The starting design is a 67-residue minibinder whose two helices, joined by a short loop, lie against an Lsr2 family protein from Microbacterium.

Target sequence: MAIKHITHLVDDLDGTVLEEGDGKQITFSIEGRSYEIDLSDRNADKFYAAVAPFVDAARPVGRSTSASRRTRSSRRSSDIDLAAVREWARANGHTVSDRGRVPASVLEAYGAANS

Starting binder sequence: SNSSEDDDDLDIAALKRFIKTLKAAKAEVKSNPDLDPETKKRMIDDLDFLIKIISKILEKRERRKNS

Predicted complex (target, then binder):
Amino acid sequence: MAIKHITHLVDDLDGTVLEEGDGKQITFSIEGRSYEIDLSDRNADKFYAAVAPFVDAARPVGRSTSASRRTRSSRRSSDIDLAAVREWARANGHTVSDRGRVPASVLEAYGAANS
Amino acid sequence: SNSSEDDDDLDIAALKRFIKTLKAAKAEVKSNPDLDPETKKRMIDDLDFLIKIISKILEKRERRKNS
Repeated sequence: MAIKHITHLVDDLDGTVLEEGDGKQITFSIEGRSYEIDLSDRNADKFYAAVAPFVDAARPVGRSTSASRRTRSSRRSSDIDLAAVREWARANGHTVSDRGRVPASVLEAYGAANS
Repeated sequence: SNSSEDDDDLDIAALKRFIKTLKAAKAEVKSNPDLDPETKKRMIDDLDFLIKIISKILEKRERRKNS
């Protein structure tokens, strides 16, 4: 007989022990500090609904939301010309492609050089 | 070394600041005469839910700091 080893998530908001397959781990950031919380599918849906108006009104900060917390506070990324950033990066010894994602470290270095 | 205590203090401060902001937004919604009652209720319920979530995280951080 196999021992039924079930890893239960517990809803962090109300303490409910969640059934296998129920629940999500949600990660978010406030002022550059990341948090995670385990919620039932129901409470996760309520969380997404509650934040949706803010997300819809917000200015996106580039590629990935969580990566936007650059380890340094960089404020000018909203006006960056990515072609210019790639050109600068190559001239300064950074490895970048002609297309695709520019690493956050490259964007930070570009911003410092152009401030 | 001791950087984890400093991080907890920063987390606690940021979480408290965010809760204060959410509570202020809730008060603005409550007092806004231009919002219809159904929209007002929905916005308040959403803000209360966010406050509850952030408050729970704050509780965990405060307990961890005190233990």

In the binder's first helix, Asp7 and Asp11 pair with target Arg33, Arg17 pairs with target Glu31, and Leu15 and Phe18 rest on target Tyr35 and Ile30. Its second helix presents Phe49, Leu50, Ile53, Ile54 and Ile57 to a hydrophobic surface that includes target Leu13, Phe28 and Phe47. All structures and outcomes here are computed by a prediction model, and no binding was measured. Every change is to the binder, and each trial builds on, and is compared with, the current lead.

The first trial is Ile53Val + Ile57Val + Lys60Arg, in the second helix. Ile53 touches target Leu13 and Phe47, Ile57 touches target Phe28 and Tyr35, and Lys60 pairs with target Asp12. The modelled interface improves, and this becomes the current lead. Both valines keep those partners, and Val57 adds target Ile37. Arg60 retains the salt bridge and hydrogen-bonds to the backbone of target Glu36. Smaller branched side chains may let the helix settle more snugly, though no change is tested alone.

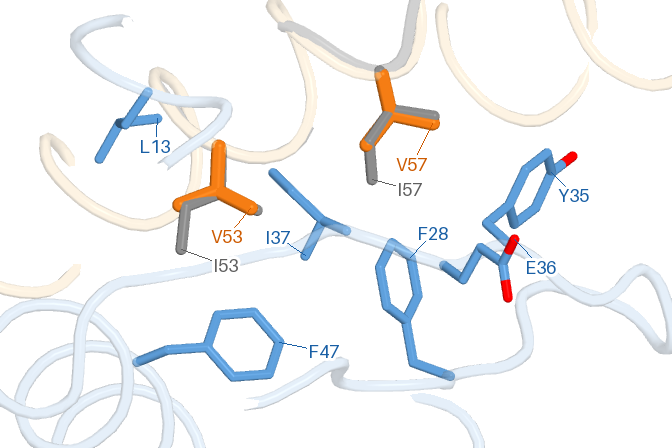
Ile53Val and Ile57Val beside target Leu13, Phe28, Tyr35 and Phe47, with old side chains gray, new ones orange and target residues blue. Each close-up shows one of several predicted models, with close polar atoms joined by dashes; the description keeps to bonds found in a majority of the models.

Leu15Lys + Arg17Asn alters the first helix's contact with target Tyr35 and its salt bridge to target Glu31. The variant is predicted to bind far worse. Lys15 still meets Tyr35, but Asn17 has no lasting partner and the binder moves. Losing a charge pair while placing a charge at a hydrophobic contact probably accounts for this.

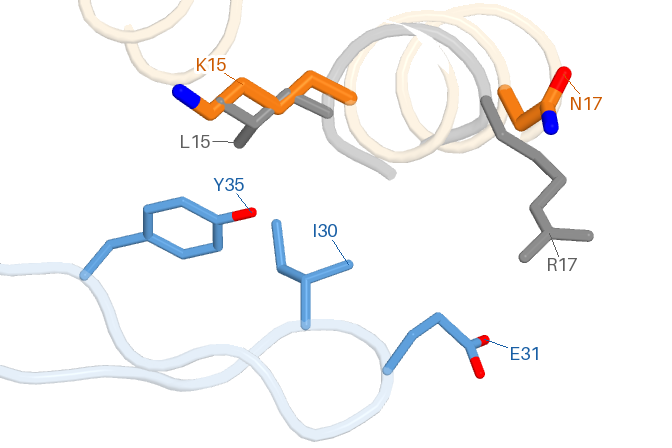
Leu15Lys and Arg17Asn with target Ile30, Glu31 and Tyr35.

Asp7Glu + Asp11Ala replaces both acids that pair with target Arg33. The modelled interaction is about as strong as before, so the current lead stays. Both salt bridges disappear as the binder repositions, while Ala11 keeps a backbone hydrogen bond and contact with target Tyr35. These charge pairs appear dispensable.

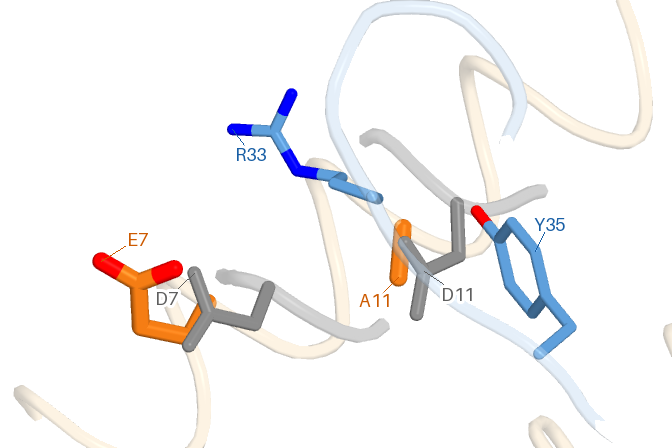
Asp7Glu and Asp11Ala with target Arg33 and Tyr35.

Next comes Thr21Met + Lys52Arg + Arg61Val. Thr21, in the first helix, has no regular partner; in the second, Lys52 touches target Leu13 and Arg61 touches target Tyr35. The modelled interaction gets stronger, making this the current lead. In an adjusted pose, Met21 brushes target Ala89, Arg52 stays against Leu13 and Val61 sits free. Methionine's longer nonpolar side chain may extend the interface, but these modest contacts do not settle the cause.

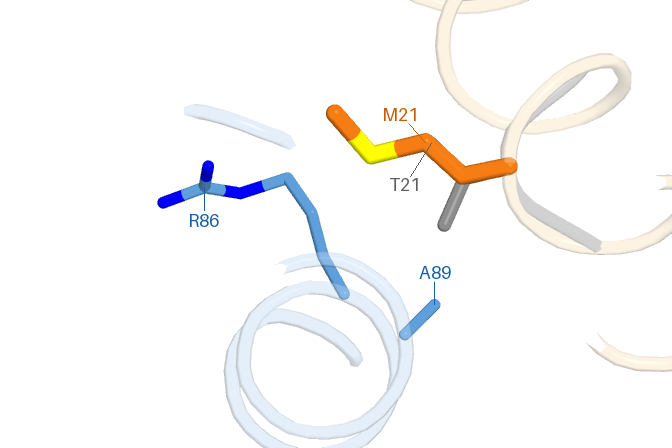
Thr21Met with target Arg86 and Ala89.

In Ala14Arg + Arg17Tyr + Asn32Glu, Ala14 lies lightly against target Ile30, Glu31, Arg33 and Tyr35, Arg17 pairs with target Glu31, and the loop's Asn32 grazes target residues 100 to 102. The modelled interface deteriorates sharply. Arg14 hydrogen-bonds to the Glu31 backbone, but Tyr17 and Glu32 hold nothing. Again a large loss accompanies removal of Arg17, suggesting that its salt bridge matters.

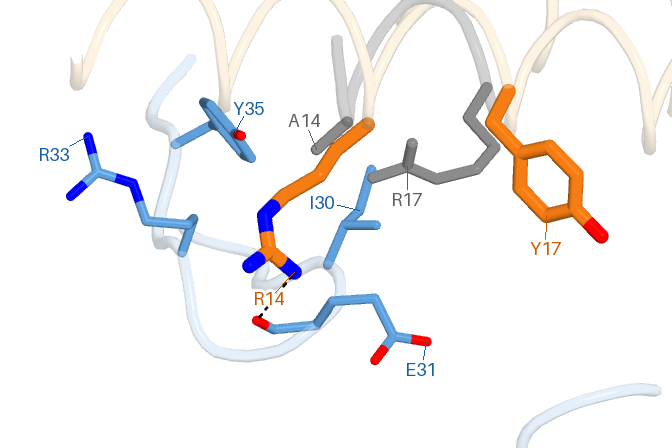
Ala14Arg and Arg17Tyr with target Ile30, Glu31, Arg33 and Tyr35.

Glu28Asp + Leu47Val + Ile54Lys involves a light contact near target Asn92, a leucine against target Phe54, and an isoleucine against target Phe28 and Ile30. By the model, binding becomes far less likely, and no reliable placement emerges. Burying lysine's charge among hydrophobic residues is the likeliest problem, though shortening Leu47 may contribute.

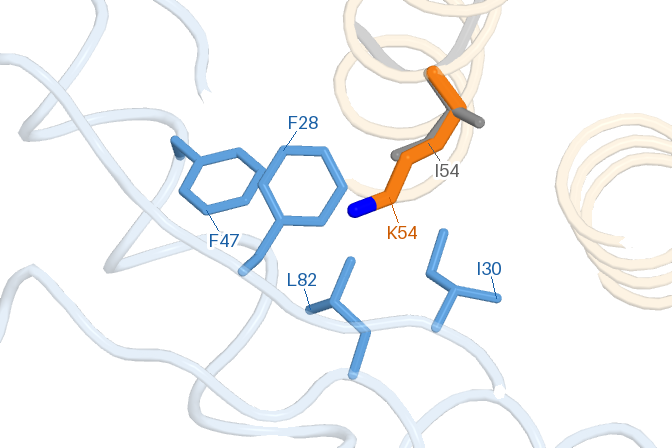
Ile54Lys, overlaid on the earlier pose, with target Phe28, Ile30, Phe47 and Leu82.

Phe49Leu + Lys56Tyr changes a ring that spans target Leu13, Asn43, Lys46 and Phe47, and a lysine that skims target Asp12 and Leu13. The modelled interaction gets weaker. Tyr56 hydrogen-bonds to Asp12 and reaches target Ile37, but Leu49 keeps only Lys46 and Phe47. Leucine seems too small to cover the ring's site.

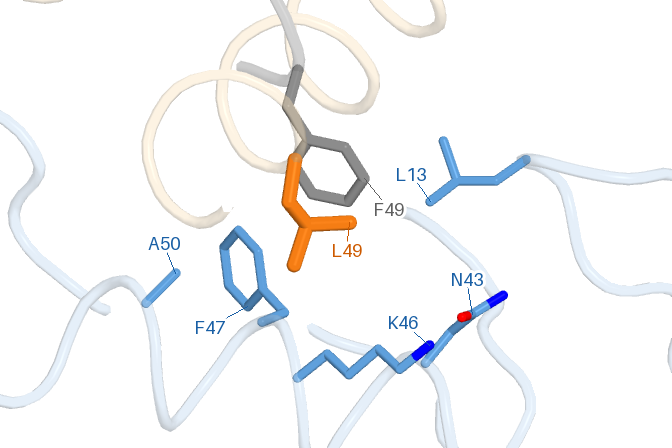
Phe49Leu with target Leu13, Asn43, Lys46 and Phe47.

Phe18Lys + Glu28Arg + Phe49Thr replaces that same ring, the lightly engaged Glu28, and Phe18, which now touches target Ile30, Leu82, Val85 and Arg86. Predicted binding is far worse, and the model cannot place the binder with confidence. Exchanging two aromatic anchors for polar side chains probably removes too much hydrophobic contact.

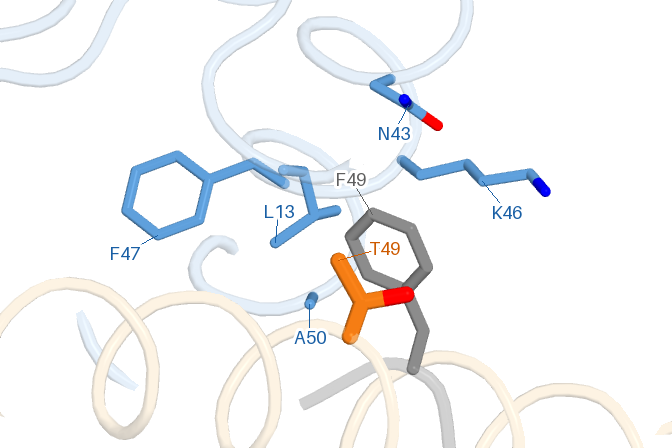
Phe49Thr with target Leu13, Asn43, Lys46 and Phe47.

Leu10Trp + Leu15Tyr puts aromatics where first-helix leucines meet target Arg33 and Tyr35. The modelled interface deteriorates greatly, leaving the binder's position uncertain. The rings may be too bulky for these sites.

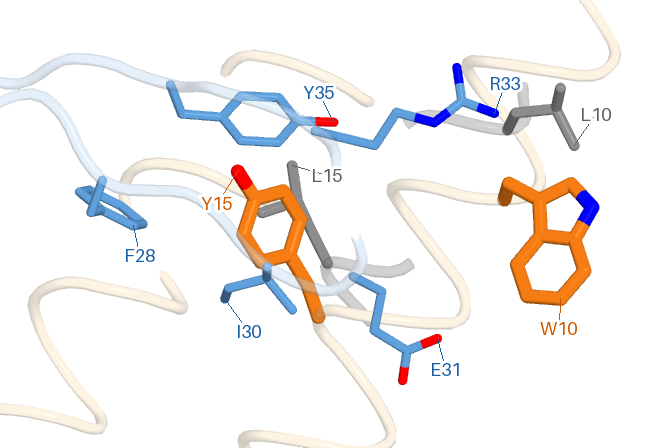
Leu10Trp and Leu15Tyr with target Ile30, Arg33 and Tyr35.

Glu28Ala + Asn32Asp + Arg60Lys changes the light contacts near target Asn92 and Arg101, along with the arginine holding target Asp12 and Glu36. Predicted binding is essentially unchanged, and the current lead stands. Ala28 and Asp32 make no lasting contact, while Lys60 keeps the salt bridge without the backbone hydrogen bond. Either positive residue seems adequate here.

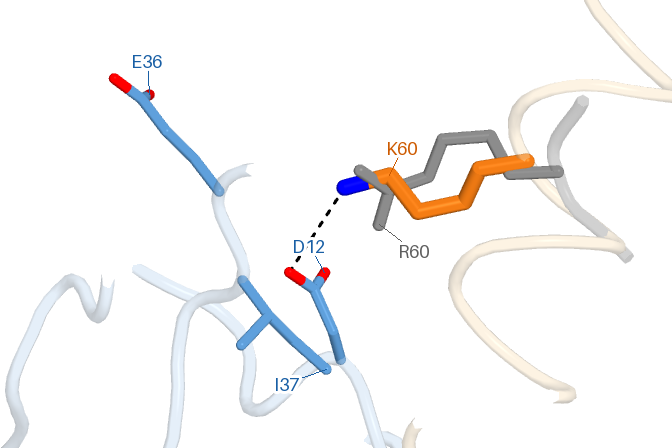
Arg60Lys with target Asp12, Glu36 and Ile37.

Ala25Val + Arg42Asp concerns a first-helix contact with target Trp88 and a second-helix contact with target Tyr110. The modelled interface holds level, and the changes are not kept. Both contacts vanish, while binder Leu50 gains target Phe54 as the binder shifts, so they may be minor or compensated.

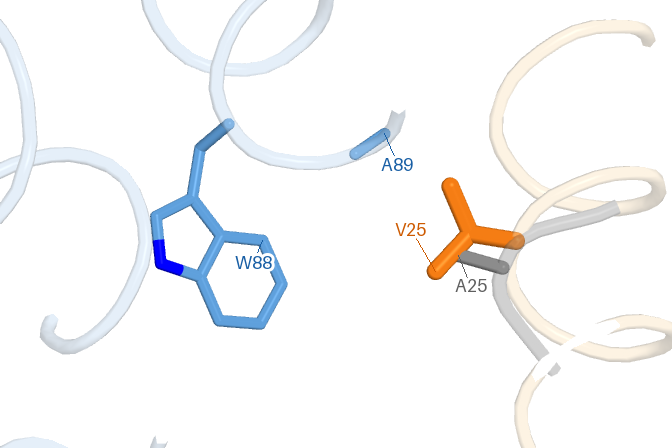
Ala25Val with target Trp88 and Ala89.

Ala14Met + Leu50Pro + Arg52Met alters the alanine near target Glu31, the leucine against target Phe47, Ala50 and Val51, and the arginine on target Leu13. The variant is much less likely to bind, by the model, which finds no dependable arrangement. Proline is the chief suspect, since it disrupts helical hydrogen bonding and here replaces a central hydrophobic contact.

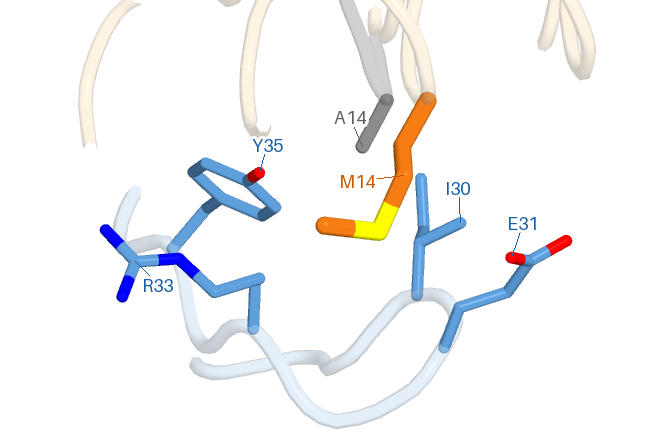
Ala14Met with target Ile30, Glu31, Arg33 and Tyr35.

Leu35Val + Phe49Leu shortens a loop residue touching target Leu107 and revisits the ring beside target Phe47. The design is predicted to bind worse. Val35 loses its partner, and Leu49 again gives up target Leu13 and Asn43. The same loss with a different companion change strengthens the case for phenylalanine.

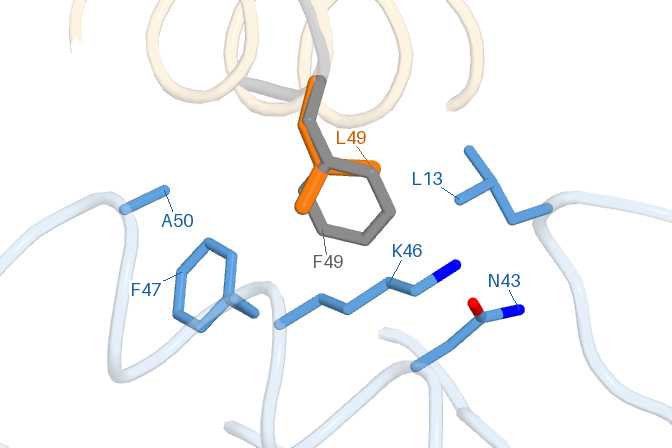
Phe49Leu with target Leu13, Asn43, Lys46 and Phe47.

Leu10Val + Leu15Val trims the leucines on target Arg33 and Tyr35. The modelled interaction weakens. Val10 falls out of contact, Val15 only grazes target Ile30 and Tyr35, and binder Asp11 loses its hold on Tyr35. With aromatics also faring poorly, leucine's size and shape seem to suit at least one of these sites.

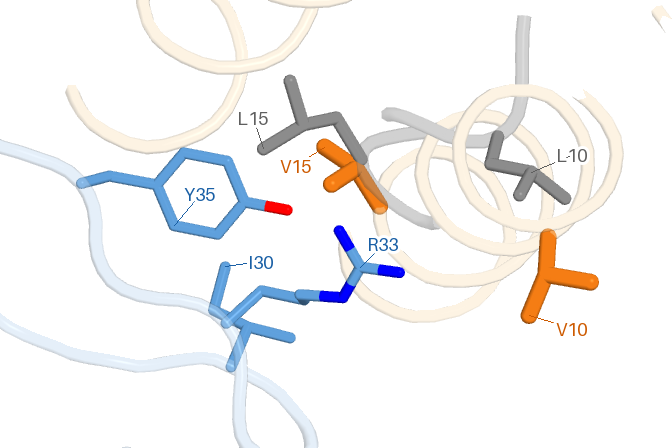
Leu10Val and Leu15Val with target Ile30, Arg33 and Tyr35.

Asp34Tyr + Asp36Ile + Thr39Ser covers the loop and the start of the second helix, where only Asp34 brushes the target, at Arg101. The prediction hardly moves, so the current lead remains. None of the new residues engages the target, which probably explains the tolerance.

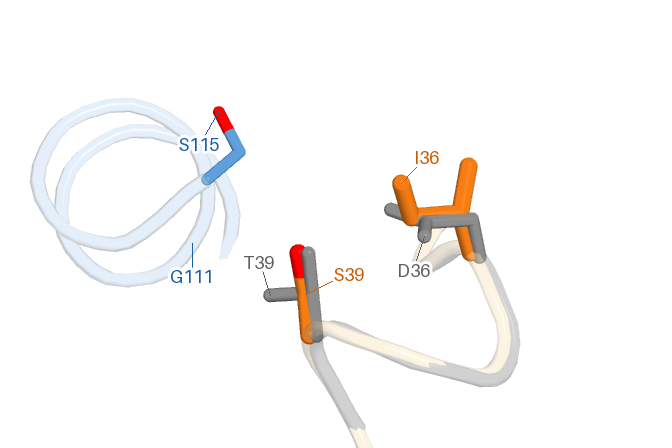
Asp36Ile and Thr39Ser with target Gly111 and Ser115.

In Ala14Lys + Leu22Val + Arg60Asn, the old residues sit lightly against target Glu31 and its neighbours, graze target Val85, and pair with target Asp12, respectively. The modelled interface deteriorates. Lys14 gains a salt bridge and a backbone hydrogen bond to Glu31, but Val22 and Asn60 have no partners. Losing the charge at position 60 may outweigh that gain, or position 14 may accommodate long side chains poorly.

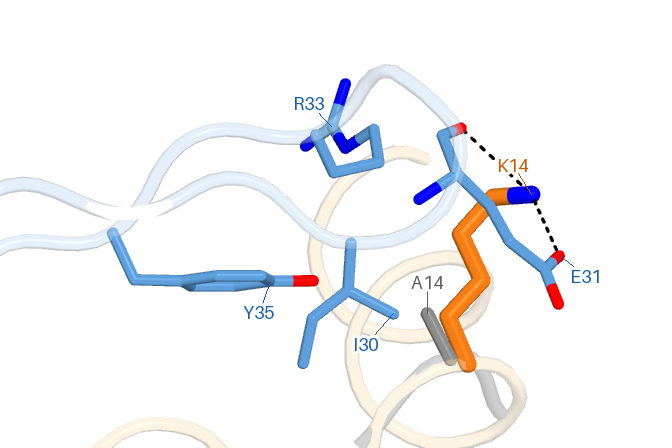
Ala14Lys with target Ile30, Glu31, Arg33 and Tyr35.

Asp8Leu + Pro33Lys changes a first-helix residue and a loop residue, neither in regular contact with the target. The variant is predicted to bind better and becomes the current lead. Neither new residue engages the target, so contacts do not explain the gain; an effect on the binder's own conformation is possible.

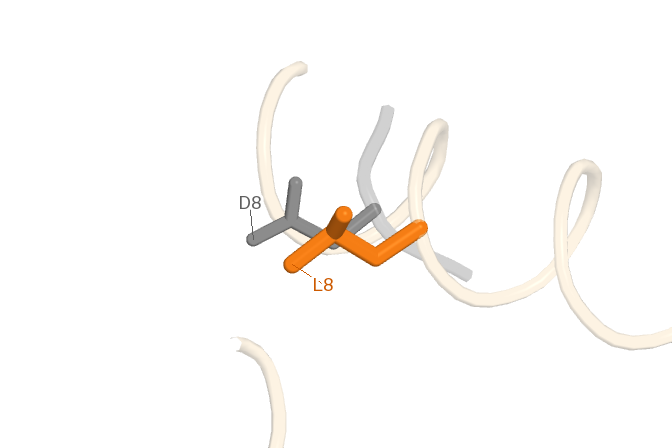
Asp8Leu, with no target residue close enough to be drawn.

Asp46Glu + Phe49Gln + Leu50Gly alters the middle of the second helix. Asp46 touches target Ala50 and hydrogen-bonds to target Tyr110, while Phe49 and Leu50 flank target Phe47. The modelled interaction gets much weaker. Glu46 loses the hydrogen bond, Gln49 forms one to target Asn43 but leaves Leu13 and Phe47, and Gly50 makes only faint contact. New polar contacts apparently cannot replace the hydrophobic ones, and glycine may also loosen the helix.

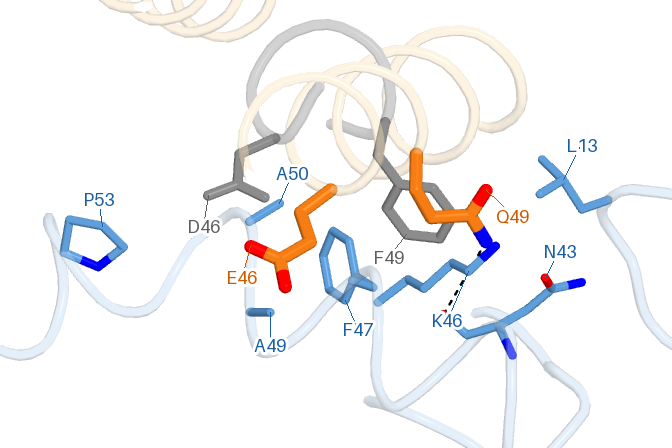
Asp46Glu and Phe49Gln with target Leu13, Asn43, Lys46, Phe47 and Ala49.

The best design overall carries Asp8Leu + Thr21Met + Pro33Lys + Lys52Arg + Ile53Val + Ile57Val + Lys60Arg + Arg61Val. It is predicted to bind far better than the start, with a confidently modelled interface in which Met21 lies against target Val85, Arg86 and Ala89.

Final binder sequence: SNSSEDDLDLDIAALKRFIKMLKAAKAEVKSNKDLDPETKKRMIDDLDFLIRVISKVLERVERRKNS

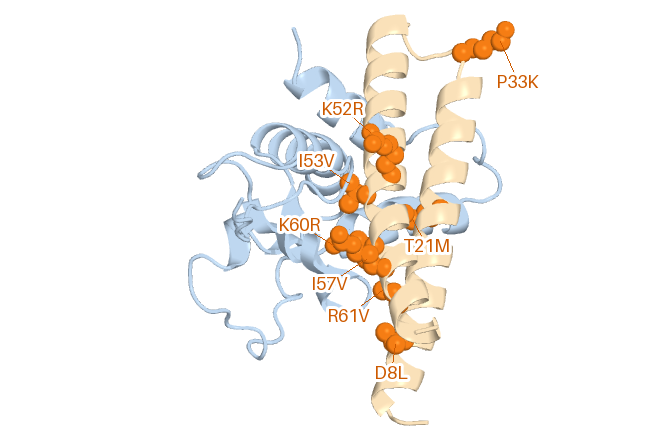
The final complex, with the target pale blue, the binder pale orange and side chains that differ from the start as orange spheres.

For this target, the predictions favor a broad hydrophobic face, although combined changes leave each individual assignment an inference. On the binder's second helix, that means phenylalanine at 49 and leucine at 50 around target Phe47, leucine at 47 on target Phe54, isoleucine at 54 against target Phe28 and Ile30, and compact valines at 53 and 57. On the first, it means leucine at 15 on target Tyr35, phenylalanine at 18 by target Ile30, Leu82 and Val85, and probably methionine at 21.

The favored charge pairs are binder Arg17 with target Glu31, and arginine or lysine at 60 with target Asp12. The salt bridges to target Arg33 and much of the binder's loop appear more forgiving. The predictions argue against charged or polar residues at the hydrophobic anchors, a smaller side chain at 49, proline or glycine at 50, long side chains at 14, and enlarging or trimming the leucine pair at 10 and 15.